# Designing a minibinder for the Salmonella enterica DUF6966 domain-containing protein

Target sequence: MKEKIRSTINDIIIVLQDNNERYWGNIFKEYLILLDGDYEQCIYNMKTLYGGMGSFNDLVLHKAGIPDKDENNKLDLLRHELYGLLK

Starting binder: HILDKQEVKYMIKAQFAKEVYKEGIDLHLDPYSKPDGELVYIIDNPTEEKKKTIEKVFEELKNKILEKHKDNFEEEPKITLKIEGDTVYIKVD

All structures and outcomes here are computed, and none was measured in a laboratory.

## E7R/M11Q

What happens when the binder's first helix takes arginine and glutamine? The calculation disfavors this variant, and the starting design remains the current lead. Met11 packed against the target's Ile66 and Pro67, while Glu7 grazed them and Lys69. The variant has no reliable placement, so lost nonpolar packing and repulsion from Lys69 are only possible explanations.

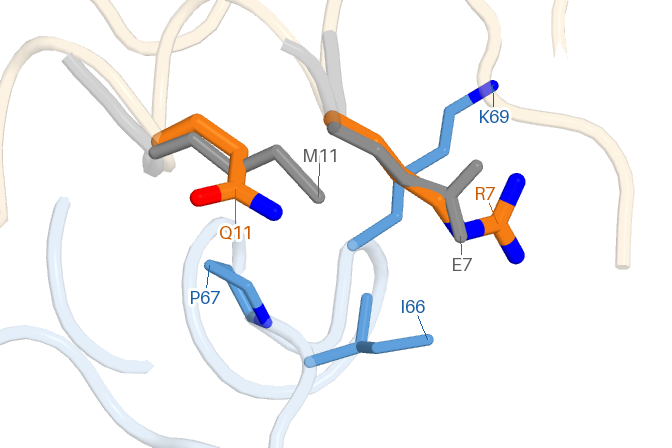
E7R/M11Q near the target's Ile66, Pro67 and Lys69, with old side chains gray, new ones orange and target residues blue. Here and below, any dashes link polar atoms that lie close in one sampled model; the text follows the consensus of the predictions, so the two can differ.

## L3I/M11T/P35T

How do three beta-branched side chains fare? The calculation is indifferent, so none is kept. Loop residue 35 trades proline's packing on the target's Asn73, Asp76 and Leu77 for hydrogen bonds to Asp76. Thr11 only brushes the target's Pro67, and Ile3 loses a faint contact with Ile66. Gains and losses may cancel.

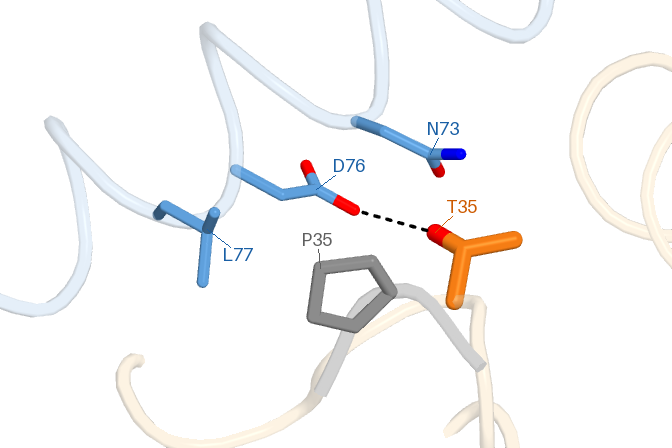
P35T beside the target's Asn73, Asp76 and Leu77.

## Q6E/K13N/P31M

What if the first helix becomes more negative and a loop proline becomes methionine? This combination is disfavored and dropped. Gln6 hydrogen-bonded to the target's Asn73, Lys13 paired with its Asp76, and Pro31 rested on its Tyr83. Losing the salt bridge could matter, but the new pose is too uncertain to tell.

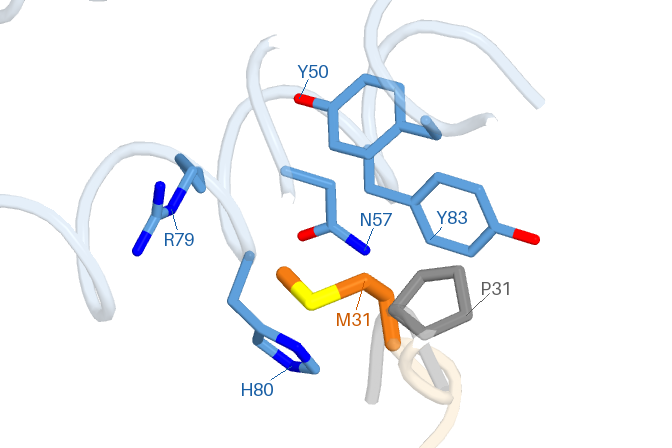
P31M with the target's Tyr50, Asn57 and Tyr83.

## L27H/P31N

Do polar residues suit the first strand and the following loop? The calculation shows no real preference, and the current lead stands. Leu27 hardly met the target, whereas His27 hydrogen-bonds to its Gly52 and Asp58. Perhaps offsetting this, the binder's residue 31 leaves the target's Tyr83, and Leu29 loses its hold on Asn57.

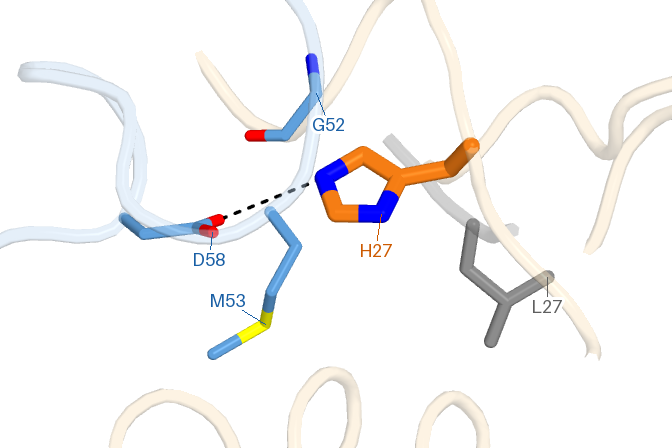
L27H near the target's Gly52, Met53 and Asp58.

## E7H/Y32E/K34L

What comes of rearranging charges in the helix and loop? The calculation favors this variant, which becomes the current lead. Glu32 turns tyrosine's hydrogen bond with the target's Lys87 into a salt bridge and still packs on Tyr83. Leu34 lies against the target's His80, where lysine had no lasting contact, and His7 settles against Lys69. Any of the three could contribute.

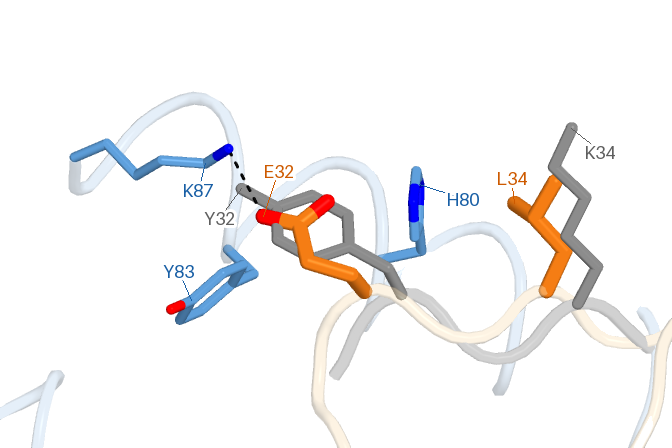
Y32E/K34L with the target's His80, Tyr83 and Lys87.

## H1Q

Does the binder's first residue matter? Glutamine is favored here and carried forward. His1 had no consistent partner, and Gln1 merely skims the target's Ile66, so the contacts do not explain the gain.

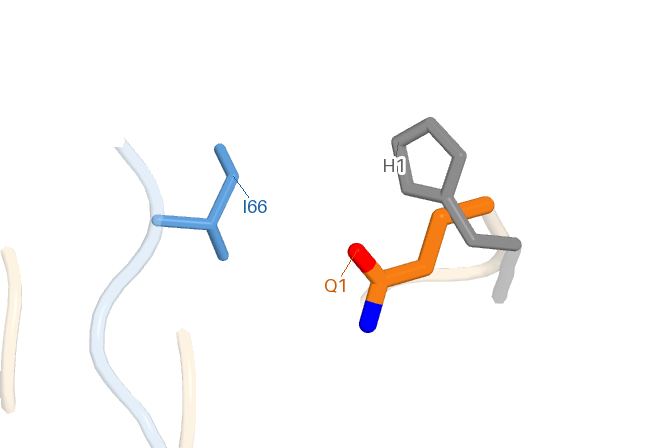
H1Q near the target's Ile66.

## D93N

What does removing a charge from the last strand do? The calculation registers essentially no change, and Asp93 stays. Neither side chain engages the target, although the binder's Pro35 stops packing on the target's Asn73.

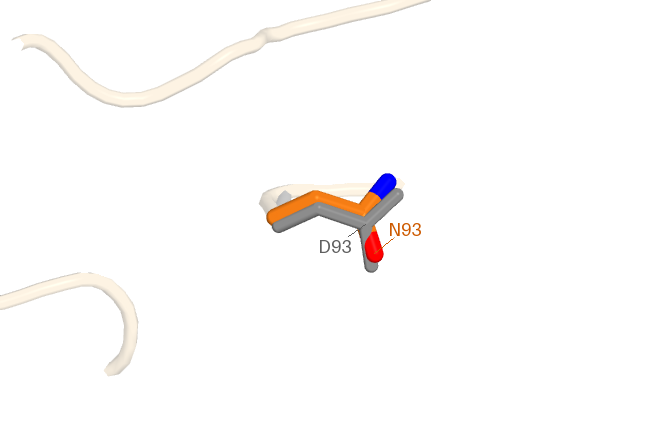
D93N, with no target residue near enough to draw.

## L29Q/P31D/E32D

How do glutamine and two aspartates fare along the strand and loop? They are disfavored and discarded. Leu29 packed on the target's Asn57 and bonded to it through the backbone, but Gln29 only grazes it. Asp31 preserves the packing on the target's Tyr50 and Tyr83. Asp32 loses the salt bridge to the target's Lys87, plausibly because it is one carbon shorter than glutamate.

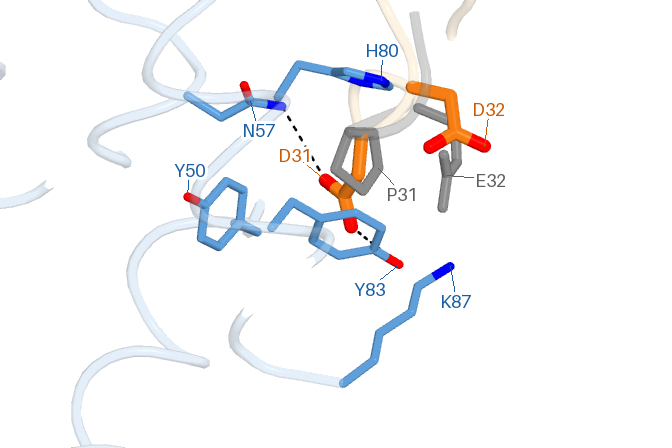
P31D/E32D among the target's Tyr50, Tyr83 and Lys87.

## Y21W/P35E

What about a larger helix aromatic and an acidic loop residue? The pair is favored and joins the current lead. Trp21 packs on the target's Met53 as tyrosine did, and its broader ring may suit that flexible, nonpolar side chain. Glu35 gives up proline's contacts, while the binder's Tyr10 gains packing on the target's Lys69, Asn73 and Asp76. Neither replacement can be credited alone.

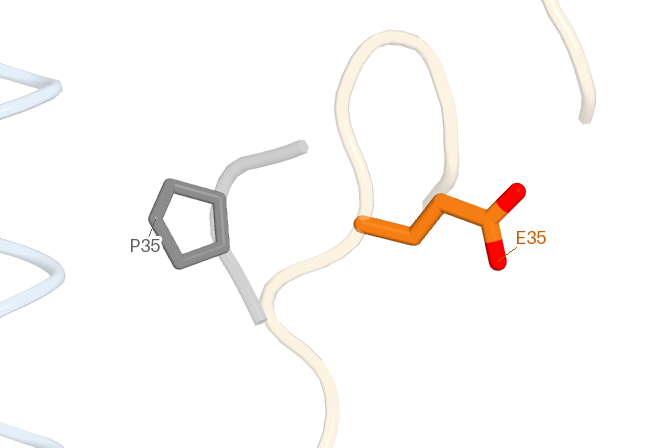
P35E, with the old binder laid onto the new pose and no target residue close enough to draw.

## H7Q/P31A/E32K

What follows a charge reversal at 32, together with glutamine and alanine replacements? The calculation strongly disfavors the set, and it is dropped. Lys32 loses glutamate's contacts with the target's Tyr83 and Lys87, and may be repelled by the latter. Ala31 keeps the target's Tyr83 but loses Tyr50, and Gln7 barely reaches Lys69, which histidine packed against.

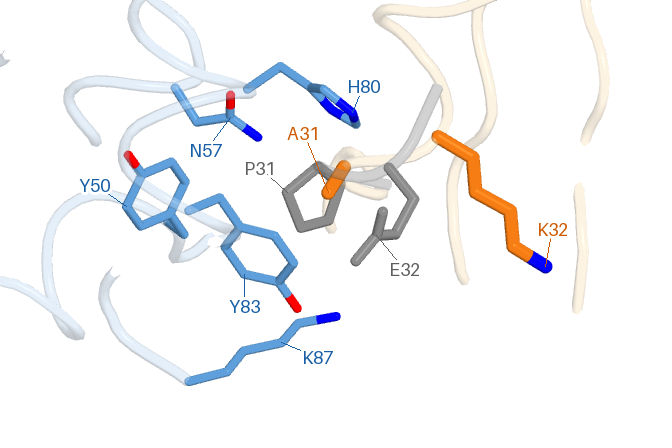
P31A/E32K near the target's Tyr50, Tyr83 and Lys87.

## K13S/E32S/L34Q

Can neutral polar side chains serve at these helix and loop positions? This variant is heavily disfavored, leaving the current lead unchanged. The serines, short and uncharged, lose the salt bridges to the target's Asp76 and Lys87 along with most nearby packing. Gln34 retains the target's His80 but loses leucine's contact with Asp76.

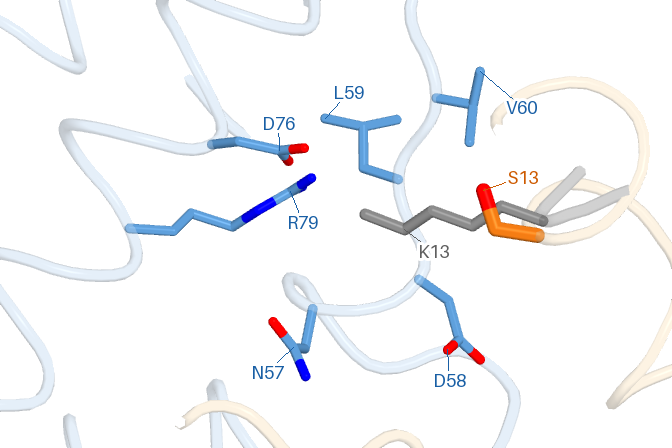
K13S with the target's Asp58, Val60 and Asp76.

## D4Q/Y10R/A14V

How does the binder respond to replacements in and just before its first helix? The calculation disfavors them by a wide margin, and none is kept. Tyr10 combined extensive packing with hydrogen bonds to the target's Asn72, Asn73 and Asp76. Asp4 paired with the target's Lys69, and Ala14 sat against Val60. Losing the aromatic ring is a plausible cause, but no dependable pose emerges to show it.

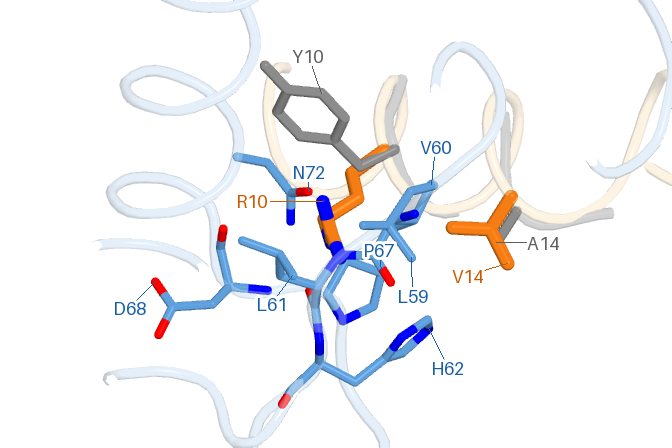
Y10R/A14V laid onto the earlier design's pose, near the target's Val60, Pro67 and Asn72.

## K13R

Are lysine and arginine interchangeable in this helix? Arginine is disfavored, so Lys13 stays. Arg13 keeps the salt bridge to the target's Asp76 and adds a hydrogen bond to Asn57, but stops packing on Asp58. The binder's Tyr10 and Leu29 also lose packing. Both bases lie near the target's Arg79, so arginine's bulk seems a likelier problem than its charge.

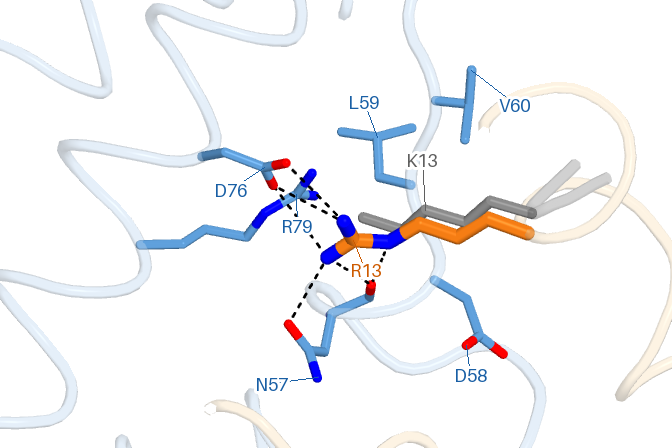
K13R among the target's Asn57, Asp58, Asp76 and Arg79.

## H7S/P31Y/L34K

What happens with serine in the helix, and tyrosine and lysine in the loop? The result is strongly disfavored and set aside. His7 packed on the target's Lys69, Pro31 on Tyr50 and Tyr83, and Leu34 on Asp76 and His80. All three packing residues change at once, and the pose is too doubtful to reveal which matters most.

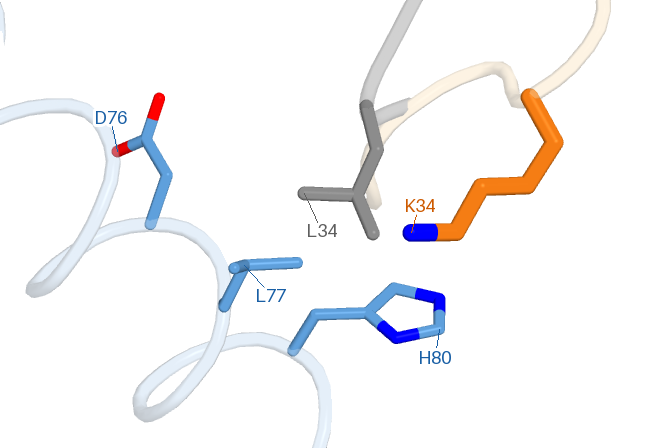
L34K laid onto the earlier design's pose, beside the target's Asp76, Leu77 and His80.

## H7N/H28I/E38L

What does replacing two histidines and a glutamate achieve? The calculation favors this variant, making it the current lead. Asn7 maintains the packing on the target's Lys69. In the first strand, Ile28 lies on the target's Gly51, whereas histidine lay on Gly52. Leu38, in the second strand, makes no steady contact, like glutamate before it. These modest shifts leave the gain unexplained.

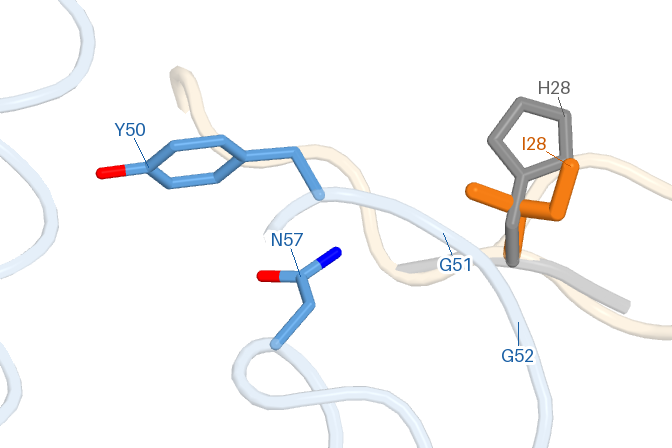
H28I beside the target's Gly51 and Gly52.

## D4Y/A17I

Does extra bulk in the opening loop and first helix make a difference? The pair is neither favored nor disfavored, and is not adopted. Tyr4 loses aspartate's salt bridge but still packs on the target's Lys69. Ile17 packs on the target's Gly52 and Met53, where alanine had only glancing contact, which may compensate.

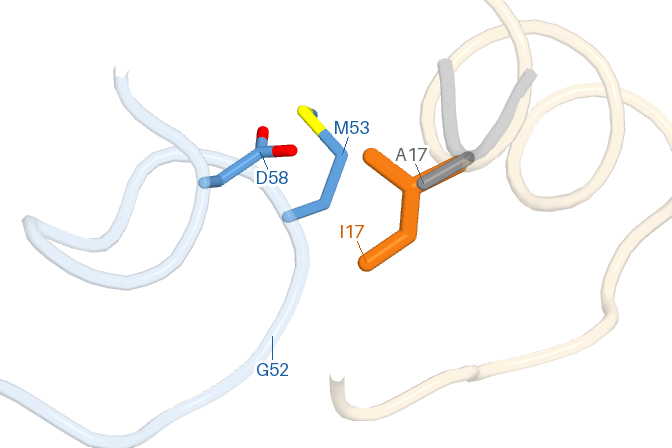
A17I with the target's Gly52, Met53 and Asp58.

## A14L/D26L

How do leucines fare in the helix and the loop after it? The calculation sharply disfavors them, so the current lead holds. Leu14 extends alanine's contact with the target's Val60 to His62 and Pro67. Leu26, like aspartate, scarcely meets the target, and the binder's Ile28 loses the target's Gly51. Despite its added contacts, Leu14 may crowd the site, though Leu26 could also be responsible.

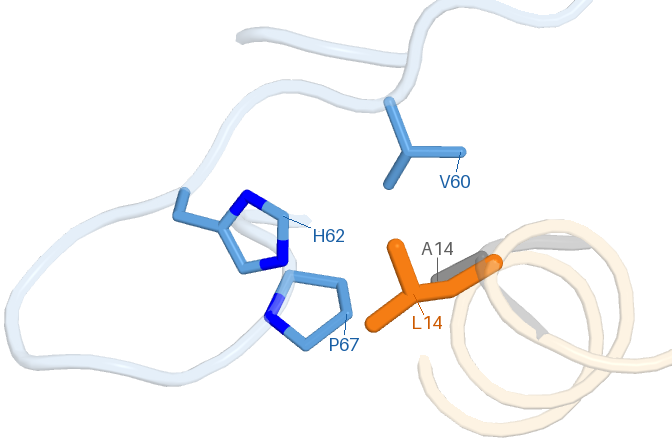
A14L near the target's Val60, His62 and Pro67.

## D4M

Can methionine stand in for the opening loop's aspartate? It is disfavored, and Asp4 is retained. Met4 loses both the salt bridge and close packing with the target's Lys69. Since the Tyr4 variant kept that packing and held level, charge may be only part of the explanation.

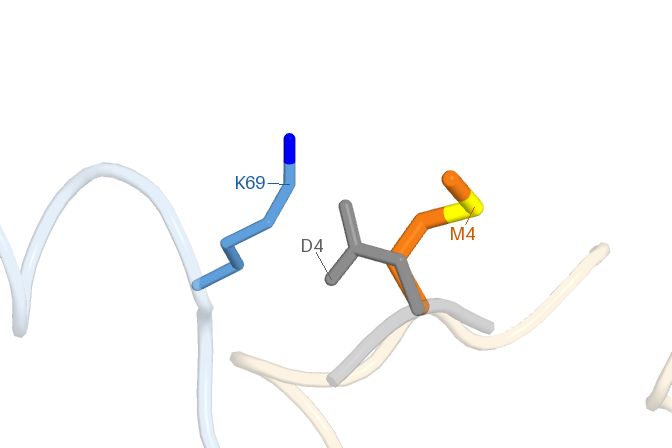
D4M beside the target's Lys69.

## Q6H/W21T

What do histidine and threonine do at opposite ends of the first helix? This pair is strongly disfavored and dropped. His6 still packs on the target's Lys69 but lacks glutamine's hydrogen bond to Asn73. Thr21 still contacts the target's Met53, though with much less nonpolar surface than tryptophan. Either loss might outweigh the hydrogen bonds gained elsewhere.

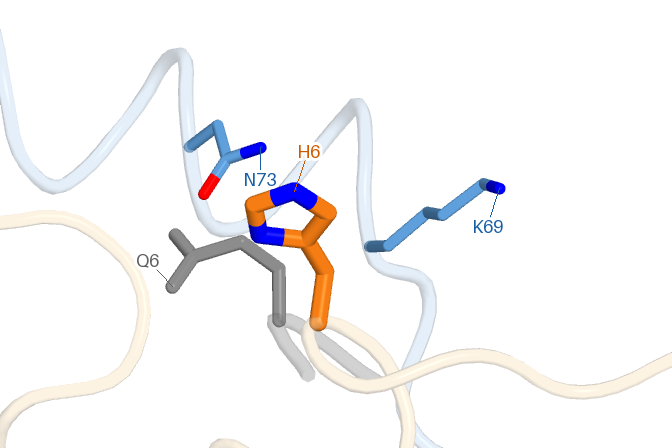
Q6H with the target's Lys69 and Asn73.

## The resulting design and the target's preferences

The best design overall carries H1Q/E7N/Y21W/H28I/Y32E/K34L/P35E/E38L. The calculation strongly favors it over the start, and its interface is confidently predicted.

Final sequence: QILDKQNVKYMIKAQFAKEVWKEGIDLILDPESLEDGLLVYIIDNPTEEKKKTIEKVFEELKNKILEKHKDNFEEEPKITLKIEGDTVYIKVD

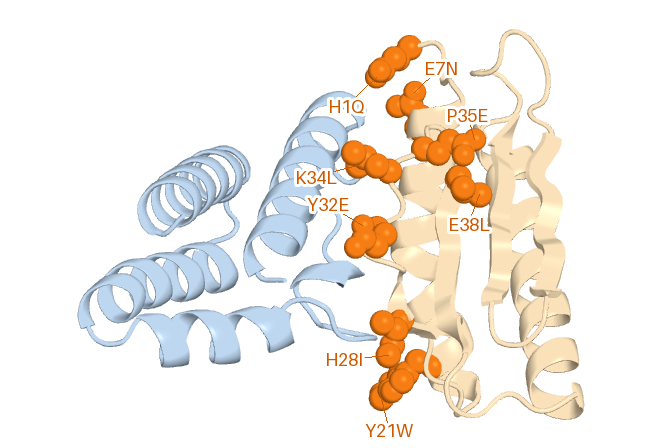
The final complex, with the target pale blue, the binder pale orange and side chains that differ from the start as orange spheres.

Along the binder's first helix, the predictions favor Tyr10 against the target's Lys69, Asn72, Asn73 and Asp76, with Lys9 and Lys13 pairing with Asp76. The binder's Asp4, Gln6 and Asn7 gather around the target's Lys69, supplying an opposite charge and polar packing. Nonpolar contacts come from Met11 on the target's Pro67, a small Ala14 on its Val60 and a large Trp21 on its Met53.

In the strand and loop, the favored design places Ile28 on the target's Gly51, Leu29 on its Asn57, Pro31 against its Tyr50 and Tyr83, and Leu34 against its Asp76, Leu77 and His80. Glu32 has the charge and length to pair with the target's Lys87.

The predictions argue most directly against arginine at binder position 13 and methionine at 4. More tentatively, since these replacements came in groups, they discourage replacing Tyr10, shortening Lys13 or Trp21, enlarging Ala14, and putting a short or positive side chain at 32.